Binder edits against a universal stress protein

The target was a universal stress protein from Actinomycetota.

Target sequence: MSTDSTAPATPTRTDYGRIVVGVDGSDASKDALRWAHRQATYTGSELVAVGVWSYVTMSYPTMSGYVPTVNDIDLEGDTRALLEQVVKEVLDGAPVRLVVTEGHPAEVLTRFSESADLVVLGCRGHGGFVGALVGSVSQHVVSHASCPVVVVRHPKEPHR

Starting binder sequence: MRLFRILRPLVSPDDLVDVSMRPEPLEGGRVLFHLIFRYRRRDDDGDEVEEVFEVFVPMEPEEREEFMEFMRRIIRRARQ

A model of the two together, with the target as the first chain:
């Protein structure tokens, strides 16, 4: 579940649009983040970078009968740290709204598409293959999103 | 349509080499438009660089004709 609790923005911030980009730390997601930032700048849109985590549960009975909680593994914190690191690396610390939420990436991104103007995803394509989708997350989002979805490929193609 | 504004820089003609569009069926009579944009730019070394990205636009049946007309104008403008 994402939270939109950010410090109040200035009243003069444009609400022209919202661009959501999924970030998992892969090179493909970094390319997607660069592209999304450029597009947000061109259109005066808010850029939202989303990191998704899911529970890893170890269910072992103890003498007291309780199950150890996930607070022994800080998945949300690890995901936030990764997202902050990627944004710093890729955008040189430029401001971007960060959202860290629990769930399945495809379902989370599809849900975000309901309130976004554009969803941006990375592609792990085979260079030169037009129209190929990479990974089940991208294919699910493309087929179920409520807004347009952009799939970004590496920008350096040979001249052809 | 709201999506026209978010996509406008992608369809600006100065650097746009080509755009193609392929409809694909979705459940409920909806259509998914698969757009392929090709841009050509020169990098800092003067070399031509081609950027290709794909845009997937879900479209309700009622909006299909308006979107097609919009895209026809963009494709025609790009080929001039």

Every structure and outcome here reflects a computational prediction of the interface, not a laboratory measurement.

Mutant 1. The E51F and F56R variant looked like a far worse predicted binder than the starting sequence. Binder E51 had formed a salt bridge with target R38, while binder F56, on the same third strand, had rested against target V142 and V151. The mutant could not be placed reliably on the target. Removing a charge pair and putting a charge on a hydrophobic patch were both plausible causes.

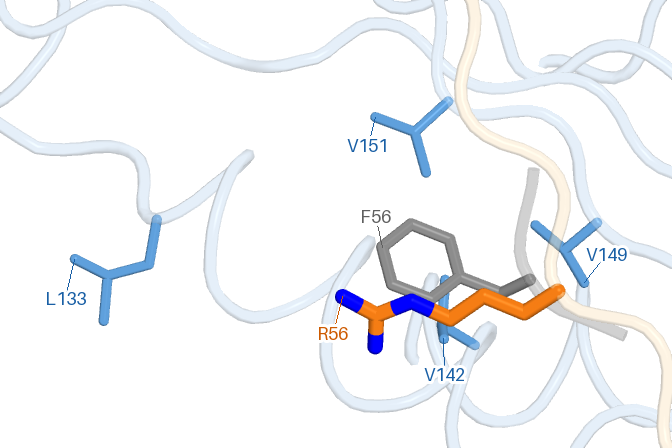
Binder edit F56R near target V142, V149 and V151, with the old side chain gray, the new one orange and target residues blue. In every panel, a dashed line is a polar contact in that particular model; the description keeps to bonds found in a majority of the models.

Mutant 2. Introducing L3Y, I36H and E54D gave an improvement in predicted binding. In the binder's third strand, D54 kept the backbone hydrogen bond to target V151 and added a salt bridge to target R153, perhaps because the shorter side chain positioned its charge better. Binder H36, in the second strand, grazed that arginine, and loop residue Y3 lay against target P148 as leucine had. Binder R41 also gained contact with target R38. All three edits entered the parent sequence and shared the credit.

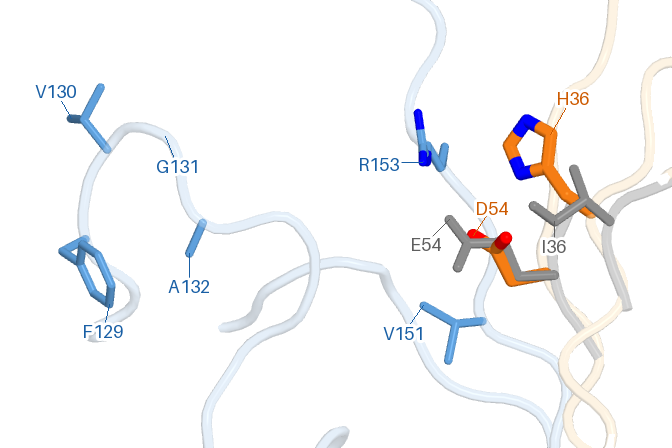
Binder edits E54D and I36H near target V151 and R153.

Mutant 3. As a result of R41F and V52E, predicted affinity was neither gained nor lost, and neither edit was kept. Binder E52 added a salt bridge to target R153. F41 removed a like-charge pairing with target R38 but also the packing there, and binder R5 came off target Y16. Gains and losses may have cancelled.

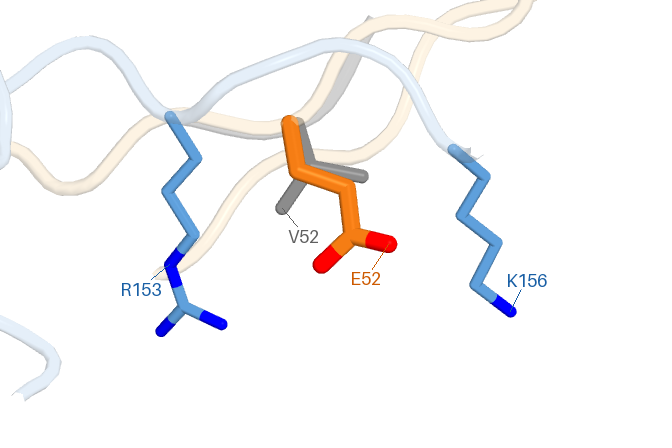
Binder edit V52E beside target R153 and K156.

Mutant 4. The L7F and F56W variant was predicted to bind worse than the parent sequence and was dropped. Binder W56 retained the contacts with target V142 and V151. In the binder's first helix, F7 only brushed target Q39, and neighboring I6 traded target I19, T43 and D117 for P148. Added bulk may have displaced the helix, though either edit could have been responsible.

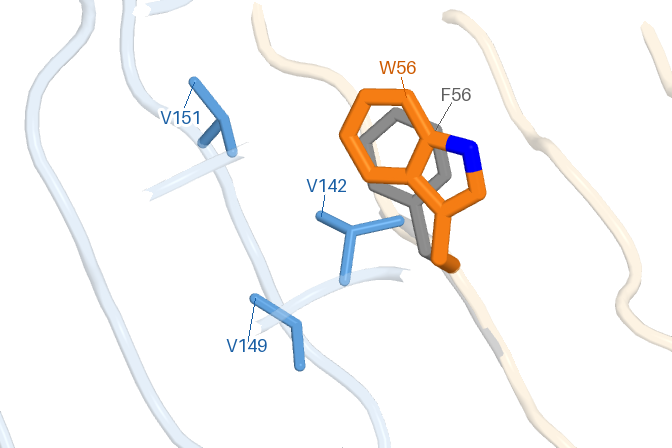
Binder edit F56W with target V142, V149 and V151.

Mutant 5. Introducing R5E and R41F brought a decline in predicted binding, so the parent sequence stood. Binder R5, in the first helix, had hydrogen-bonded to the backbone of target D15 and leaned on target Y16. Neither new side chain held a steady contact. Since R41F had been tolerated alongside V52E, suspicion fell on placing a glutamate near the target's acidic D15.

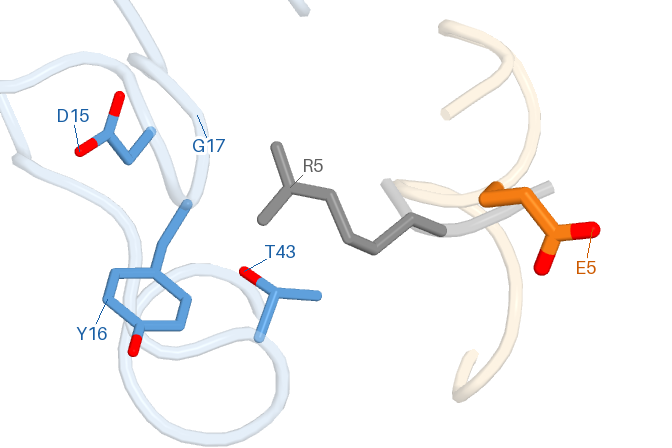
Binder edit R5E near target D15 and Y16.

Mutant 6. As a result of D54F and V55E, much predicted affinity was lost, and both were discarded. Binder D54 had paired with target R153, and binder V55 had covered target V150. No dependable bound arrangement emerged, possibly because the strand now offered a nonpolar ring to a charge and a charge to a nonpolar surface.

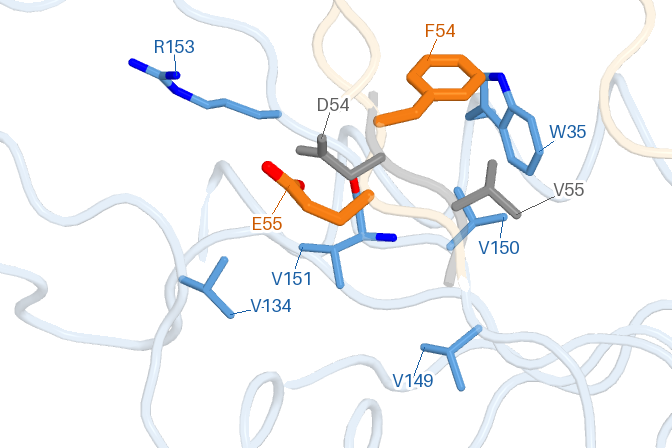
Binder edits D54F and V55E near target V150, V151 and R153.

Mutant 7. The Y3L, D54I and F56V variant looked far weaker than the parent sequence in the prediction and was set aside. Binder L3 still met target P148, but I54 could not form the salt bridge to target R153, and the small V56 reached target V142 without V151. Both strand positions kept their backbone hydrogen bonds, suggesting that strand pairing alone was insufficient.

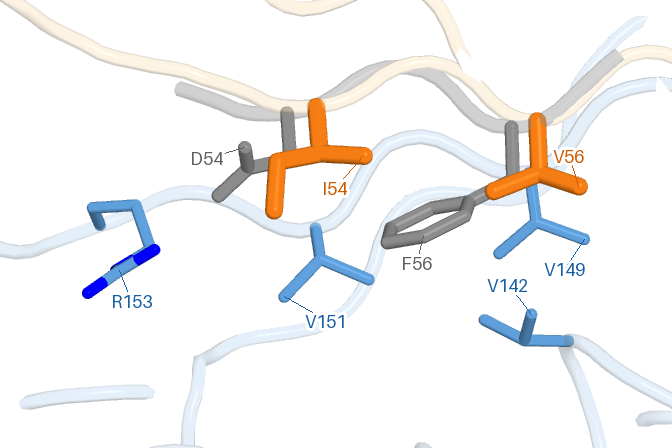
Binder edits F56V and D54I with target V142, V151 and R153.

Mutant 8. Introducing R30L and F56L produced a steep decline in predicted binding, and neither was retained. Binder L56 kept the backbone hydrogen bond to target V149 but lost the packing against target V142 and V151. Binder position 30, in the second strand, only skimmed the target before and after. Binder L32 now met target V142, but apparently could not stand in for the aromatic ring.

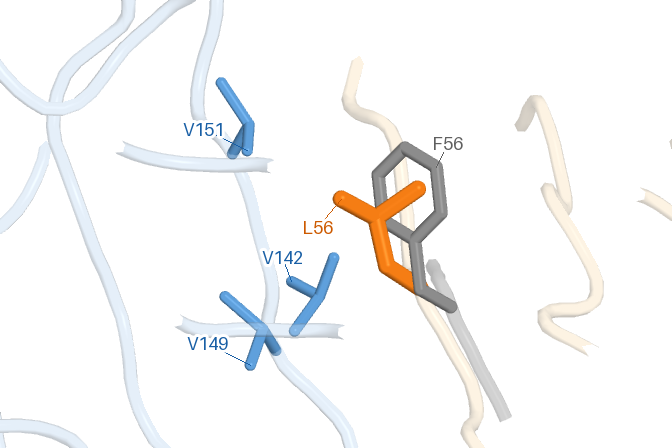
Binder edit F56L with target V142, V149 and V151.

Mutant 9. With R5E and L32F, predicted affinity was lost, leaving the parent sequence unchanged. Binder F32, in the second strand, made fuller contact with target V142, but E5 again gave up target D15 and Y16. Binder I6 and R41 also lost their packing against target T43 and R38, respectively. The new ring seemed not to offset these losses.

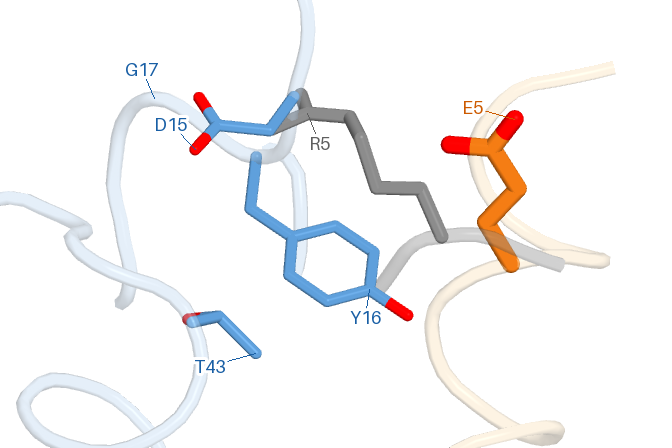
Binder edit R5E with target D15, Y16, G17 and T43.

Mutant 10. The M1L and P13H variant looked like a better predicted binder and became the parent sequence. Binder loop residue H13 settled against target Y42, where proline had made no lasting contact, while position 1 stayed free. Binder Y3 gained a hydrogen bond to the backbone of target S146, although I6 lost contacts with target I19, Q39 and T43. The meeting of histidine and tyrosine rings was a plausible source of the gain, but was not tested alone.

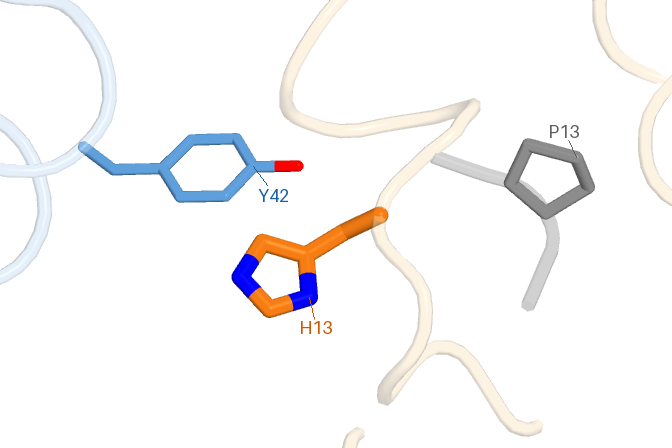
Binder edit P13H beside target Y42, with the old binder laid onto the new pose.

Mutant 11. Introducing L10R and V52E led to a decline in predicted binding, and the pair was dropped. Binder L10, in the first helix, had rested on target W35, whereas arginine merely grazed target Y42. Binder E52 kept the contacts with target R153 without forming a salt bridge. Lost hydrophobic cover for the tryptophan seemed the likelier cause.

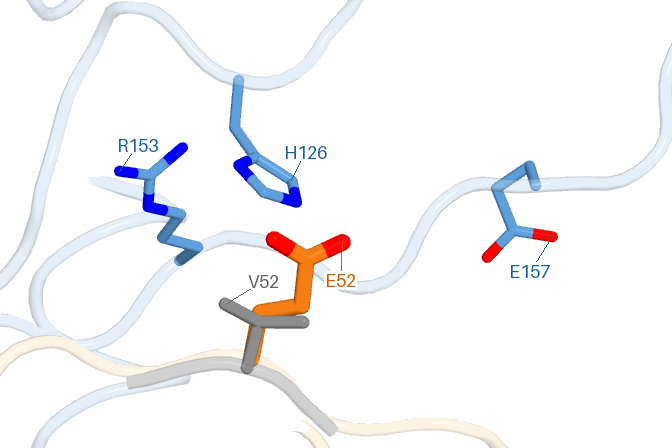
Binder edit V52E near target H126, R153 and E157.

Mutant 12. As a result of R5M and F56S, predicted affinity fell sharply, so neither was kept. Binder position 5 touched the target only lightly before and after. Binder S56 preserved the backbone bond to target V149, but its small polar side chain lost target V142 and V151, which probably explained most of the drop.

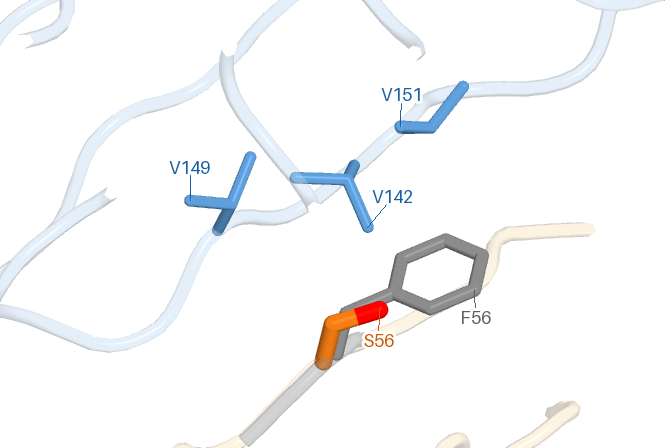
Binder edit F56S with target V142, V149 and V151.

Mutant 13. The L10R and F53I variant was modelled as a worse binder than the parent sequence and was not carried forward. Binder I53, in the third strand, kept target W35 and V150 and added V152, while binder R10 left target W35 for Y42. The binder shifted, and its P9 lost target T43. Arginine at position 10 had now accompanied two declines, making it the stronger suspect.

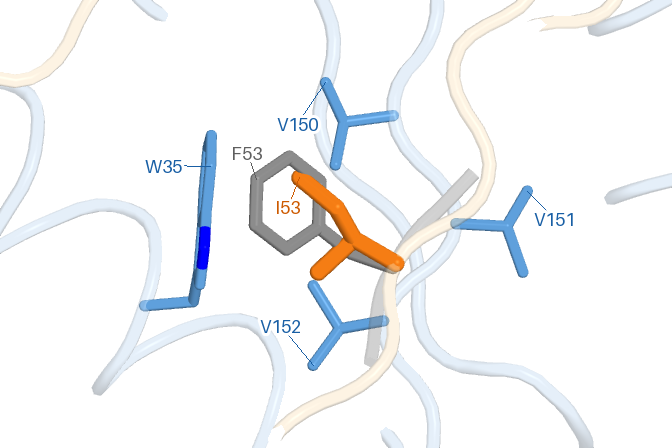
Binder edit F53I among target W35, V150 and V152.

Mutant 14. Introducing R30E and F56K caused a large decline in predicted binding, and the parent sequence stood. Binder position 30 had no stable contact in either form. Binder K56 still reached target V142 but not V151. A flexible, charged side chain appeared to be a poor substitute for a ring on these valines.

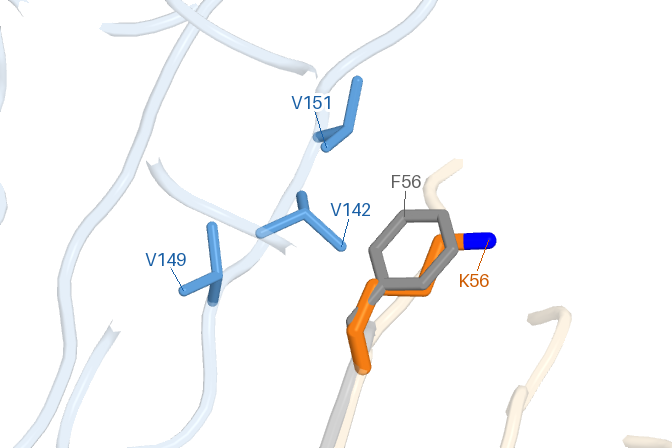
Binder edit F56K with target V142, V149 and V151.

Mutant 15. With E48L and V52E, predicted affinity was neither gained nor lost, and the edits were left out. Binder L48, in the third strand, just brushed target P158, while E52 added a salt bridge to target R153. That arginine already had binder D54 as a partner, so another acid may have had little to add.

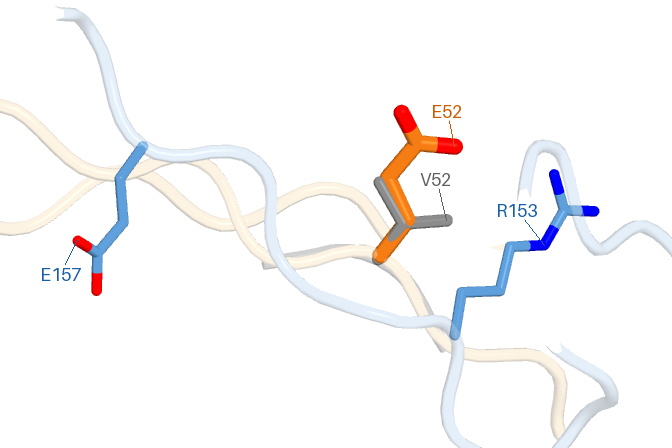
Binder edit V52E beside target R153 and E157.

Mutant 16. The Y3L and R5E variant looked like neither a better nor a worse predicted binder, and the parent sequence was retained. Binder L3 held target P148 but lost the hydrogen bond to target S146, and E5 made no steady contact. Unlike in mutants 5 and 9, the arginine being replaced had only skimmed target T14, D15 and Y16, so there was probably less to lose.

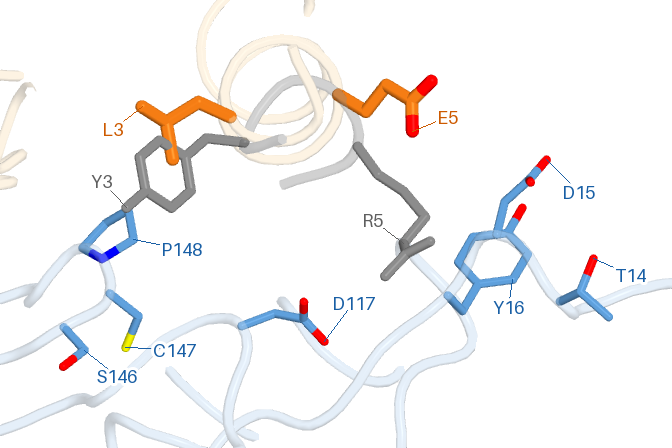
Binder edits Y3L and R5E near target D15, Y16, S146 and P148.

Mutant 17. Introducing L10F and F53Y gave a steep decline in predicted binding, and both were discarded. Both rings met target W35, but binder F10 took over target V150 while Y53 moved to target V152. Binder Y3 and P9 lost their contacts with target S146 and T43, respectively. Crowding, or a hydroxyl in a nonpolar site, could have been responsible.

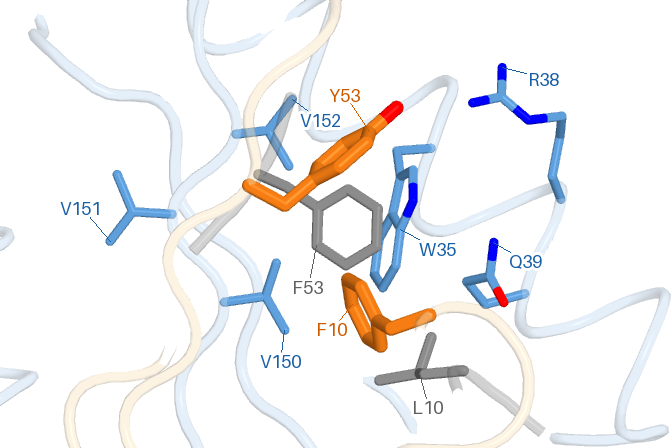
Binder edits F53Y and L10F around target W35, V150 and V152.

Mutant 18. As a result of V52E and F53I, predicted affinity was gained, and both joined the parent sequence. Binder I53 added target V152 to W35 and V150, while E52 kept only its backbone bond to target R153. Binder I6 regained target I19 and Q39, though Y3 lost its bond to target S146. Since V52E had brought no gain in earlier pairings, the branched isoleucine, now without L10R, seemed the likelier contributor.

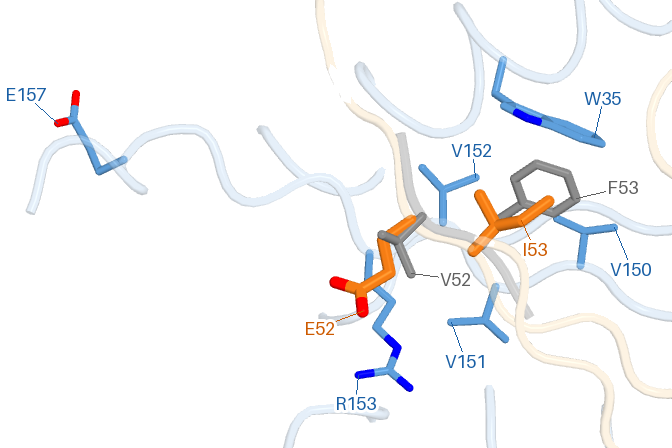
Binder edits F53I and V52E with target W35, V150, V152 and R153.

Mutant 19. The R5K and F56Y variant was predicted to bind about as well as the parent sequence and was not adopted. Binder K5 exchanged packing against target Y16 for glancing contacts nearby. Binder Y56 kept target V142 and V151 and the backbone bond to target V149, suggesting that a ring of similar size could do the same job.

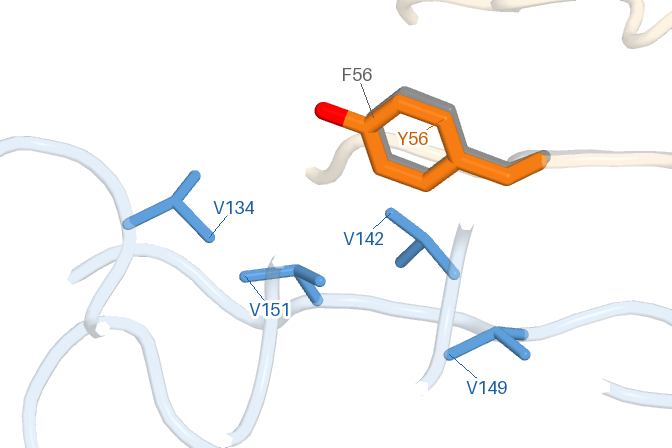
Binder edit F56Y with target V134, V142, V149 and V151.

The best design was mutant 18, which carried M1L, L3Y, P13H, I36H, V52E, F53I and E54D. It was predicted to bind far better than the starting sequence, with a confidently modelled interface.

Final binder sequence: LRYFRILRPLVSHDDLVDVSMRPEPLEGGRVLFHLHFRYRRRDDDGDEVEEEIDVFVPMEPEEREEFMEFMRRIIRRARQ

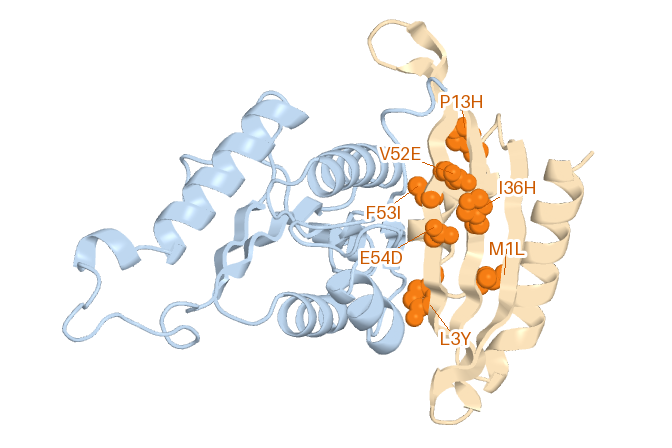
The whole final complex, with the target pale blue, the binder pale orange and side chains that differ from the start as orange spheres.

The predictions favored a binder strand whose backbone at positions 52, 54 and 56 paired with target R153, V151 and V149, with side chains matched to the surface alongside. Binder position 56 called for phenylalanine or tyrosine over target V142 and V151. Isoleucine suited position 53, against target W35, V150 and V152, and nonpolar binder V55, V57 and P58 covered target V150, P148 and C147. Acidic binder E51 and D54 complemented target R38 and R153, while binder H36 and Y39 hydrogen-bonded to target R153 and W35.

Outside the strands, the favored design placed binder Y3 on target P148, R5 on target Y16, I6 on target I19 and L118, and P9 on target Y42 and T43. Binder L10 and H13 were retained, although neither was among the final steady contacts.

The predictions argued against small, aliphatic or charged residues at binder position 56, arginine at 10, and glutamate at 5 wherever arginine was well engaged. They also disfavored the pairs L7F with F56W, L10F with F53Y, and D54F with V55E. Because every mutant combined edits, the preferences at single positions remained inferences.